The site on this SnoaL-like domain-containing protein poses a mixed chemical problem: a binder must cover nonpolar side chains from helices, strands and loops while accommodating an aspartate, a glutamate and an arginine.

Target: MTQSNDTLFREFVEAFNTKDADRLAPYLHPDVVFHAYGDERVRGLDAVLDVWRGVFGTFAEIRFATVHQAVDGDVVIAEQVHGLGLPGRPVASVMNMAIYEIRDGRIAAWRDYTNPQYASTLVSG

Starting nanobody: QLQLVESGGGLVQAGGSMRLSCAASRNIIIPVMGWHRQAPGKQRELVAKINGDRTYYADSVKGRFTISRDNTKNTVYLQMNSLKVEDTAVYYCAARDVIEFRRYWGQGTQVTVSS

The two are predicted to dock like this:
Amino acid sequence: MTQSNDTLFREFVEAFNTKDADRLAPYLHPDVVFHAYGDERVRGLDAVLDVWRGVFGTFAEIRFATVHQAVDGDVVIAEQVHGLGLPGRPVASVMNMAIYEIRDGRIAAWRDYTNPQYASTLVSG
Amino acid sequence: QLQLVESGGGLVQAGGSMRLSCAASRNIIIPVMGWHRQAPGKQRELVAKINGDRTYYADSVKGRFTISRDNTKNTVYLQMNSLKVEDTAVYYCAARDVIEFRRYWGQGTQVTVSS
């Protein structure tokens, strides 16, 4: 039974909130490309999981929630709030927009659009 | 604005040891730090990285190099043992920030291994 891209993405977000990068692996294409603010892309499943292991290891609290989600064929566009709390600090609410491209039932491209200076101020400040 | 400051390079005989250090200039959220190297005429290559308790080593340095991190000083170290002439390169400290996902580079430090 084939799951919709809408359902696939909702399950992916739920997996994020477990703070276990290995839980993300089933949703990511082996050739996934993650591209956040900046010039450098992260290519390949192992490399992308390693980046997110770093994120999960840094924050005591991670709470990702989708505000709006739209599906256009094999593209998912999501507005999210990323709750991020450093150890001993309040959870910051960071606004996020992202685009996901689905291939072979898995996320193959992931472009993240967050205001990095704003996010850094909320988390650190 | 973040600066990575390397130290510890220089000249060493083959078979010898050397320790490189890299400190971030200010407190920032940097979960991944590591070392790359670039020999003359070659592309910059990853040597070792540390991400929390997880480490990675290039095959060419496994068993000879050890990366470690002092969380209280936001400093990463590369202990290089059993050095070979082919380890001669400029060694660059690198870090990746968890919020901006931006990669930062140090200025590099020369390591020269003489036979």
């Amino acid at each position: 039974m084939t799951q919709s891209n809408d359902t696939l993405f909702r399950e992916f977000v739920e997996a994020f909130n477990t703070k276990d990068a290995d839980r993300l692996a089933p949703y990511l294409h082996p050739d996934v490309v993650f591209h956040a603010y900046g010039d450098e892309r992260v290519r390949g499943l192992d490399a992308v999981l390693d980046v997110w292991r770093g994120v999960f290891g840094t924050f005591a609290e991670i709470r990702f929630a989708t505000v709006h989600q739209a599906v256009d064929g094999d593209v998912v566009i999501a507005e999210q709030v990323h709750g991020l709390g450093l150890p001993g600090r309040p959870v910051a609410s960071v606004m996020n927009m992202a685009i996901y491209e689905i291939r072979d039932g898995r996320i193959a491209a992931w472009r993240d659009y967050t205001n990095p200076q704003y996010a850094s101020t909320l988390v650190s400040g | 604005q973040l600066q990575l400051v390397e130290s510890g390079g220089g000249l060493v005989q083959a078979g010898g040891s050397m320790r490189l250090s890299c400190a971030a200039s200010r407190n920032i959220i940097i979960p991944v730090m590591g070392w790359h190297r670039q020999a003359p005429g070659k592309q910059r290559e990853l040597v070792a990285k540390i991400n929390g308790d997880r480490t990675y080593y290039a095959d060419s340095v496994k068993g000879r190099f050890t990366i470690s991190r002092d969380n209280t000083k936001n400093t990463v170290y590369l202990q290089m043992n059993s050095l070979k002439v082919e380890d001669t390169a400029v060694y660059y400290c690198a870090a990746r920030d968890v919020i901006e996902f931006r990669r930062y580079w140090g200025q590099g430090t020369q390591v020269t291994v003489s036979s």

Nothing here is measured in a lab; both structures and outcomes are computed predictions. Numbering is sequential along each chain and follows no antibody scheme.

At the start, the binder's CDR3 residues V98, I99 and F101 make nonpolar contacts, while its R96 and R103 pair with target E40. In CDR2, K49 and N51 engage target D50. Each trial modifies the reference, meaning the best design so far.

## Trial 1: F101W

Introduced into the binder, F101W compromises predicted affinity. F101 sits against target F34, A36, V51, W52 and V55. The larger indole may fit poorly there, but the variant has no reliable pose to confirm it.

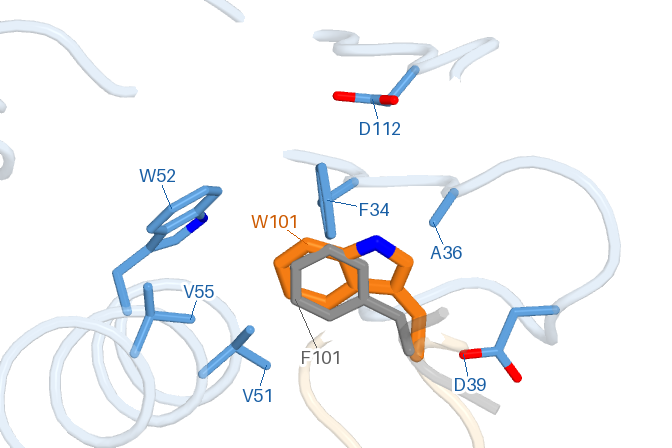
F101W, with the old side chain gray, the new one orange, and target residues including F34, V51 and W52 blue. In every panel, a dashed line is a polar contact in that particular model; some don't hold up in repeat predictions, and the text doesn't count them.

## Trial 2: V98Q/F101V

V98Q/F101V, placed in the reference, shifts predicted binding unfavorably. It puts a polar amide where valine meets target V55, T58 and F59, and removes the ring at binder position 101. Either could cost nonpolar contact, though the new arrangement is uncertain.

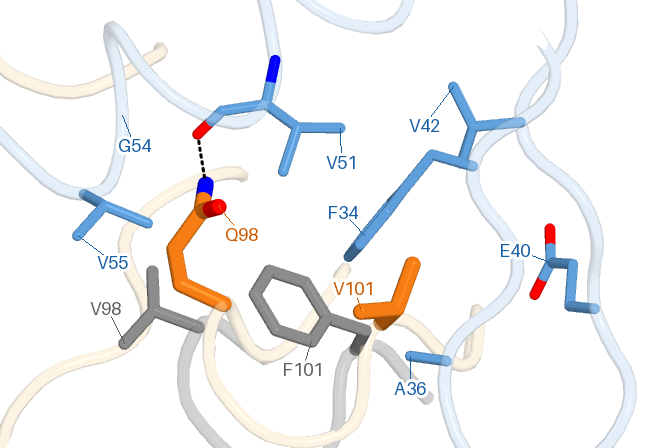
V98Q/F101V near target F34, A36, V51 and V55.

## Trial 3: I99F

With I99F, the binder likely ranks above the reference. The ring keeps isoleucine's contacts with target A119, S120 and V123 and adds L84 and P116. This broader coverage plausibly explains the gain, even as binder R103 trades its salt bridge with target E40 for a backbone hydrogen bond. I99F is carried forward.

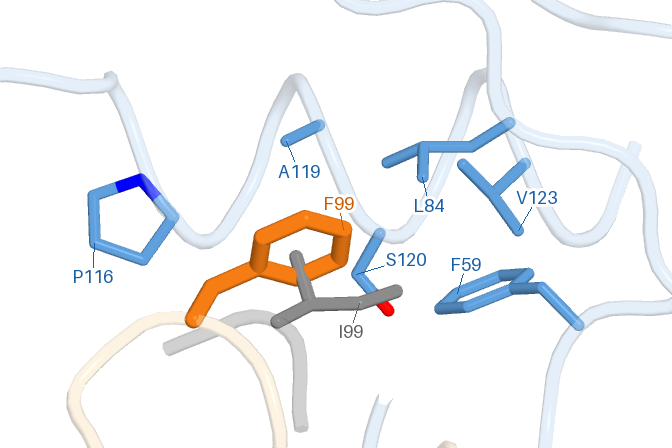
I99F among target L84, P116, A119, S120 and V123.

## Trial 4: V98A/F99V

In this model, V98A/F99V appears to leave the binder much worse at binding. Both side chains shrink, one facing target F59 and the other L84 and the helix around A119. Lost packing is a likely cause, although the variant cannot be placed with confidence.

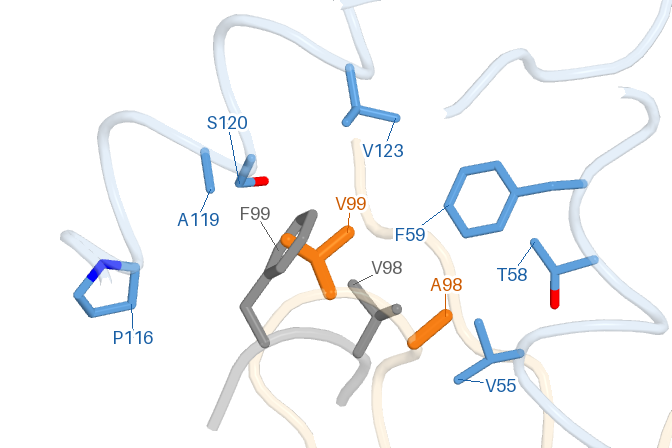
V98A/F99V beside target V55, F59, P116 and V123.

## Trial 5: N51D/D53E/F99Y

For N51D/D53E/F99Y, the predicted verdict is a severely impaired binder. Binder N51 hydrogen-bonds to target D50, so an aspartate there could be repelled. D53E lengthens an acid near target G57, and F99Y adds a hydroxyl to a largely nonpolar contact. No dependable pose emerges, and the three effects cannot be separated.

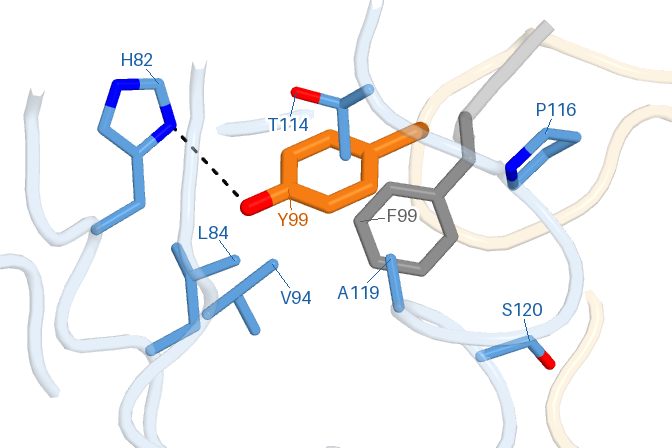
F99Y with target H82, L84, T114 and P116.

## Trial 6: F101L

F101L lowers the binder's predicted affinity. Leucine is still hydrophobic but may cover less of the patch around target F34, W52 and V55. The model leaves its placement unresolved.

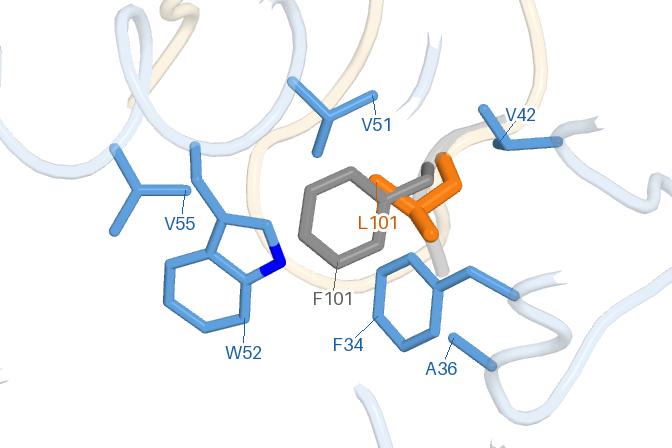
F101L near target F34, A36, V51, W52 and V55.

## Trial 7: V32A/V98F

Placed in the reference, V32A/V98F shifts predicted binding very favorably. Binder V98 contacts only target F59 in the reference, whereas F98 reaches V55, F59 and L84. In CDR1, V32A gives up a marginal contact with target G54. Better filling by the ring is a reasonable inference, but neither change is tested alone. Both are kept.

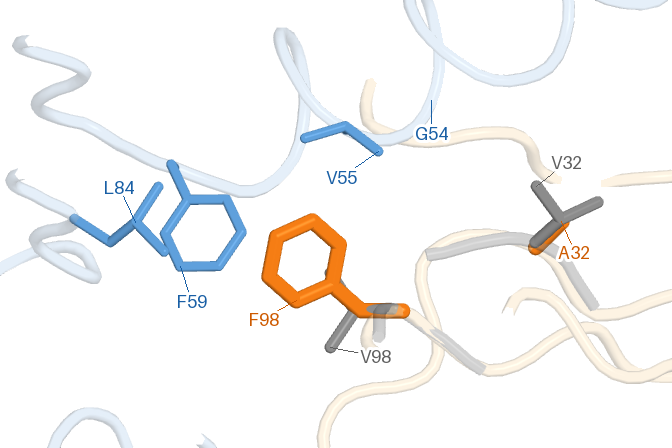
V32A/V98F with target G54, V55, F59 and L84.

## Trial 8: E100D/F101L

With E100D/F101L, the binder likely ranks below the reference. The shorter acid retains target P116 but loses Y37. Leucine keeps target F34 and A36 and gains V42, but loses V51, W52 and V55, suggesting a looser fit against that helix.

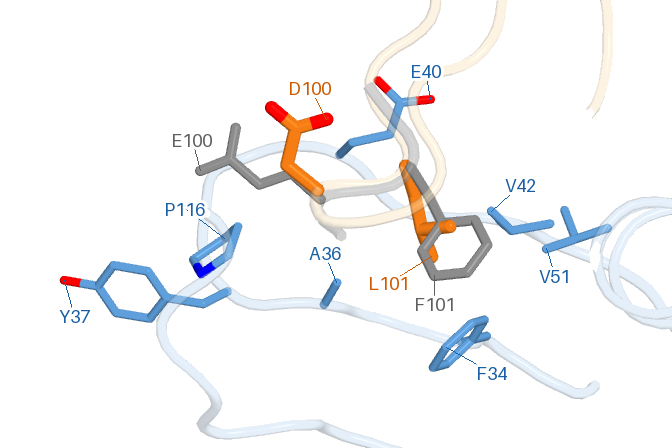
E100D/F101L beside target F34, Y37, V42 and P116.

## Trial 9: T55I

In this model, T55I appears to leave binding no better or worse. Neither side chain at this CDR2 position makes a lasting target contact, which probably explains the indifference. The reference keeps threonine.

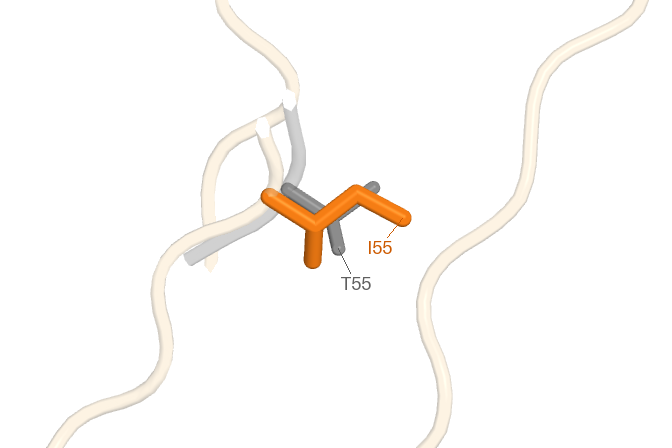
T55I, with no target residue close enough to draw.

## Trial 10: P31F/E100D/F101L

For P31F/E100D/F101L, the predicted verdict is an improved binder, and all three changes enter the reference. Only P31F distinguishes this variant from trial 8, so it accounts for the reversal in this background.

The effect seems indirect: binder P31 rests on target G54 and V55, yet F31 has no stable target contact. Instead, binder F98 gains target G54 and T58, binder I30 gains target S120, and binder L101 now reaches target V51. The loops may settle differently, offsetting losses that include the salt bridge from binder R96 to target E40.

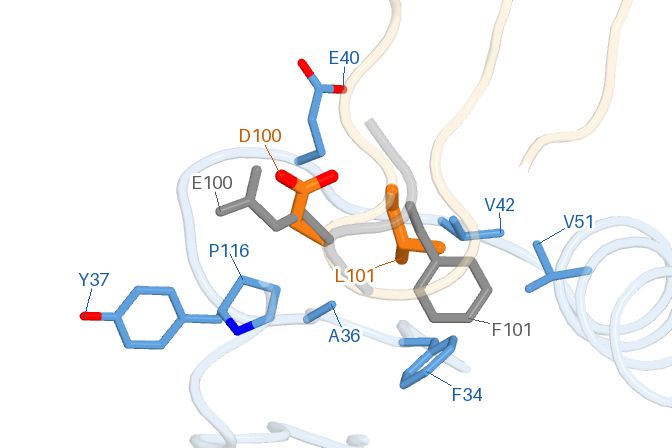
The E100D/F101L changes with target F34, V42, V51 and P116.

## Trial 11: D53E/F98L

Introducing D53E/F98L greatly compromises predicted affinity. Leucine meets target G54, V55 and T58 just as the ring does, while glutamate only grazes target G57. Binder N51 also loses its hydrogen bond to the backbone of target D50. These modest differences do not fully explain so large a drop.

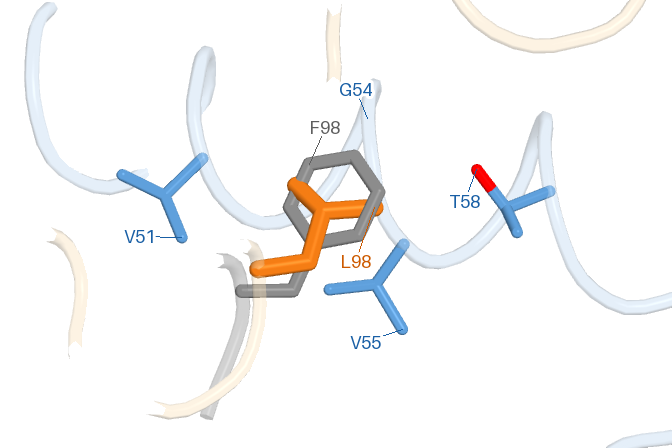
F98L against target V51, G54, V55 and T58.

## Trial 12: G52A/F99I

G52A/F99I shifts the reference's predicted binding unfavorably. Alanine settles against target G57, but isoleucine only brushes target L84, P116 and A119 and loses S120 and V123. Thinner packing may contribute, as may the loss of glycine's flexibility in CDR2.

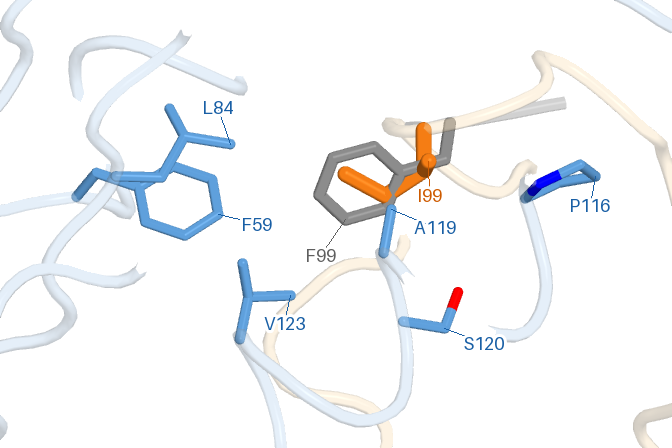
F99I near target L84, P116, A119 and V123.

## Trial 13: R26N/K49N/D53L

With R26N/K49N/D53L, the binder likely falls below the reference. K49N removes the salt bridge to target D50, R26N loses a faint contact with target S120, and D53L maintains contact with target G57. The missing charge pair is a plausible cause, though it is not isolated.

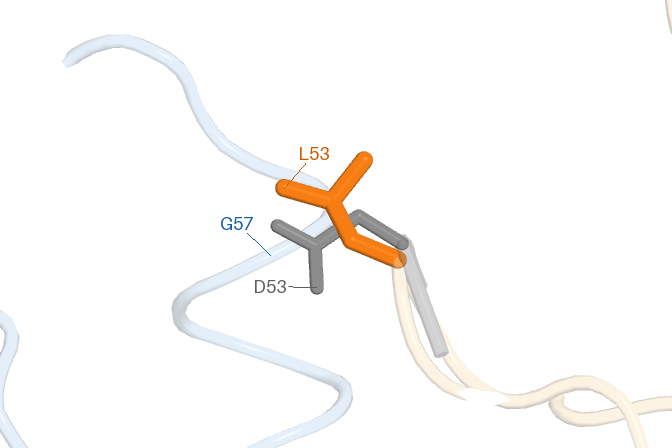
D53L beside target G57.

## Trial 14: Y56F/R102Y

In this model, Y56F/R102Y appears to make binding far worse. Binder Y56 has no consistent target contact, while binder R102 lies against target E40. Removing a positive charge beside that acid may matter, but the variant yields no trustworthy pose.

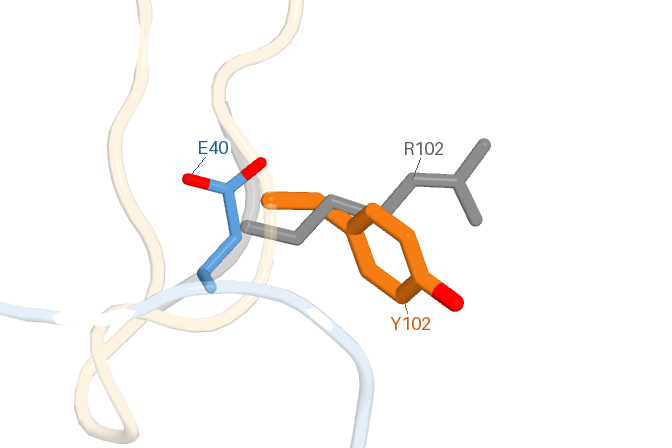
R102Y near target E40, with the variant laid onto the earlier design's pose.

## Trial 15: F98L

For F98L alone, the predicted verdict is a severely impaired binder, so this change could account for trial 11 without D53E. Leucine retains target V55 and T58 but loses G54, and binder I30 leaves target S120. A flat ring probably covers the helix surface at this glycine better than a branched chain does.

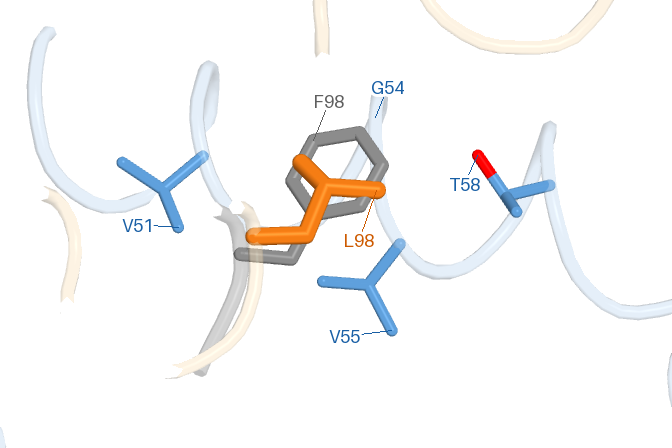
F98L with target V51, G54, V55 and T58.

## Trial 16: D53N/F99I

Introduced into the binder, D53N/F99I roughly conserves predicted affinity. Asparagine still contacts target G57. Isoleucine holds only target P116 and S120, while binder I30 moves from target S120 to L86. The ring at binder position 99 thus seems dispensable in this combination, perhaps through compensation. The reference is unchanged.

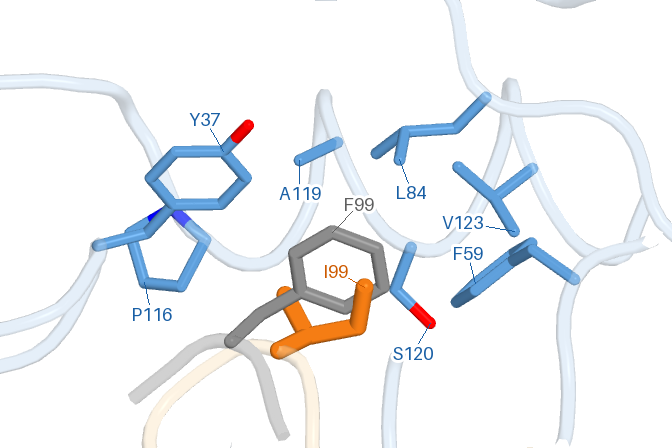
F99I among target L84, P116, S120 and V123.

## Trial 17: I30T/L101W

I30T/L101W, placed in the reference, shifts predicted binding very unfavorably. Tryptophan keeps target V42 and V51 but loses F34 and A36, and threonine contacts target F59 instead of S120. A restored salt bridge from binder R96 to target E40 does not rescue the variant. As in trial 1, the indole may be too bulky, though I30T could share responsibility.

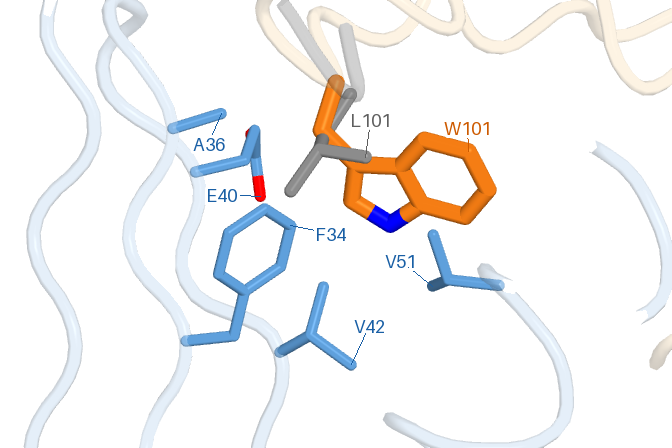
L101W near target F34, A36, V42 and V51.

## What the predictions favor

The best design comes from trial 10. It carries P31F/V32A/V98F/I99F/E100D/F101L and is predicted to bind far better than the start.

Final nanobody: QLQLVESGGGLVQAGGSMRLSCAASRNIIIFAMGWHRQAPGKQRELVAKINGDRTYYADSVKGRFTISRDNTKNTVYLQMNSLKVEDTAVYYCAARDFFDLRRYWGQGTQVTVSS

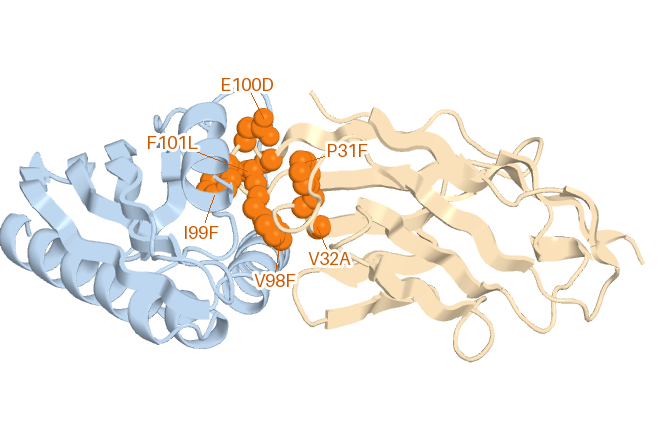
The final complex, with the target pale blue, the binder pale orange, and side chains that differ from the start as orange spheres.

The predictions favor a hydrophobic CDR3 at the center of the interface. Binder position 98 prefers phenylalanine against target G54, V55 and T58. Position 99 does well with phenylalanine across target L84 and the P116 to V123 stretch, although isoleucine is tolerated alongside D53N. Position 101 suits phenylalanine near target F34 and A36, or leucine when accompanied by P31F and E100D.

Around this core, the favored design keeps binder K49 and N51 at target D50 and binder R102 at target E40, though the evidence for these comes from combined changes. The predictions argue against leucine at binder position 98 and tryptophan at 101, and more tentatively against shrinking 98 and 99 together or placing an acid opposite target D50.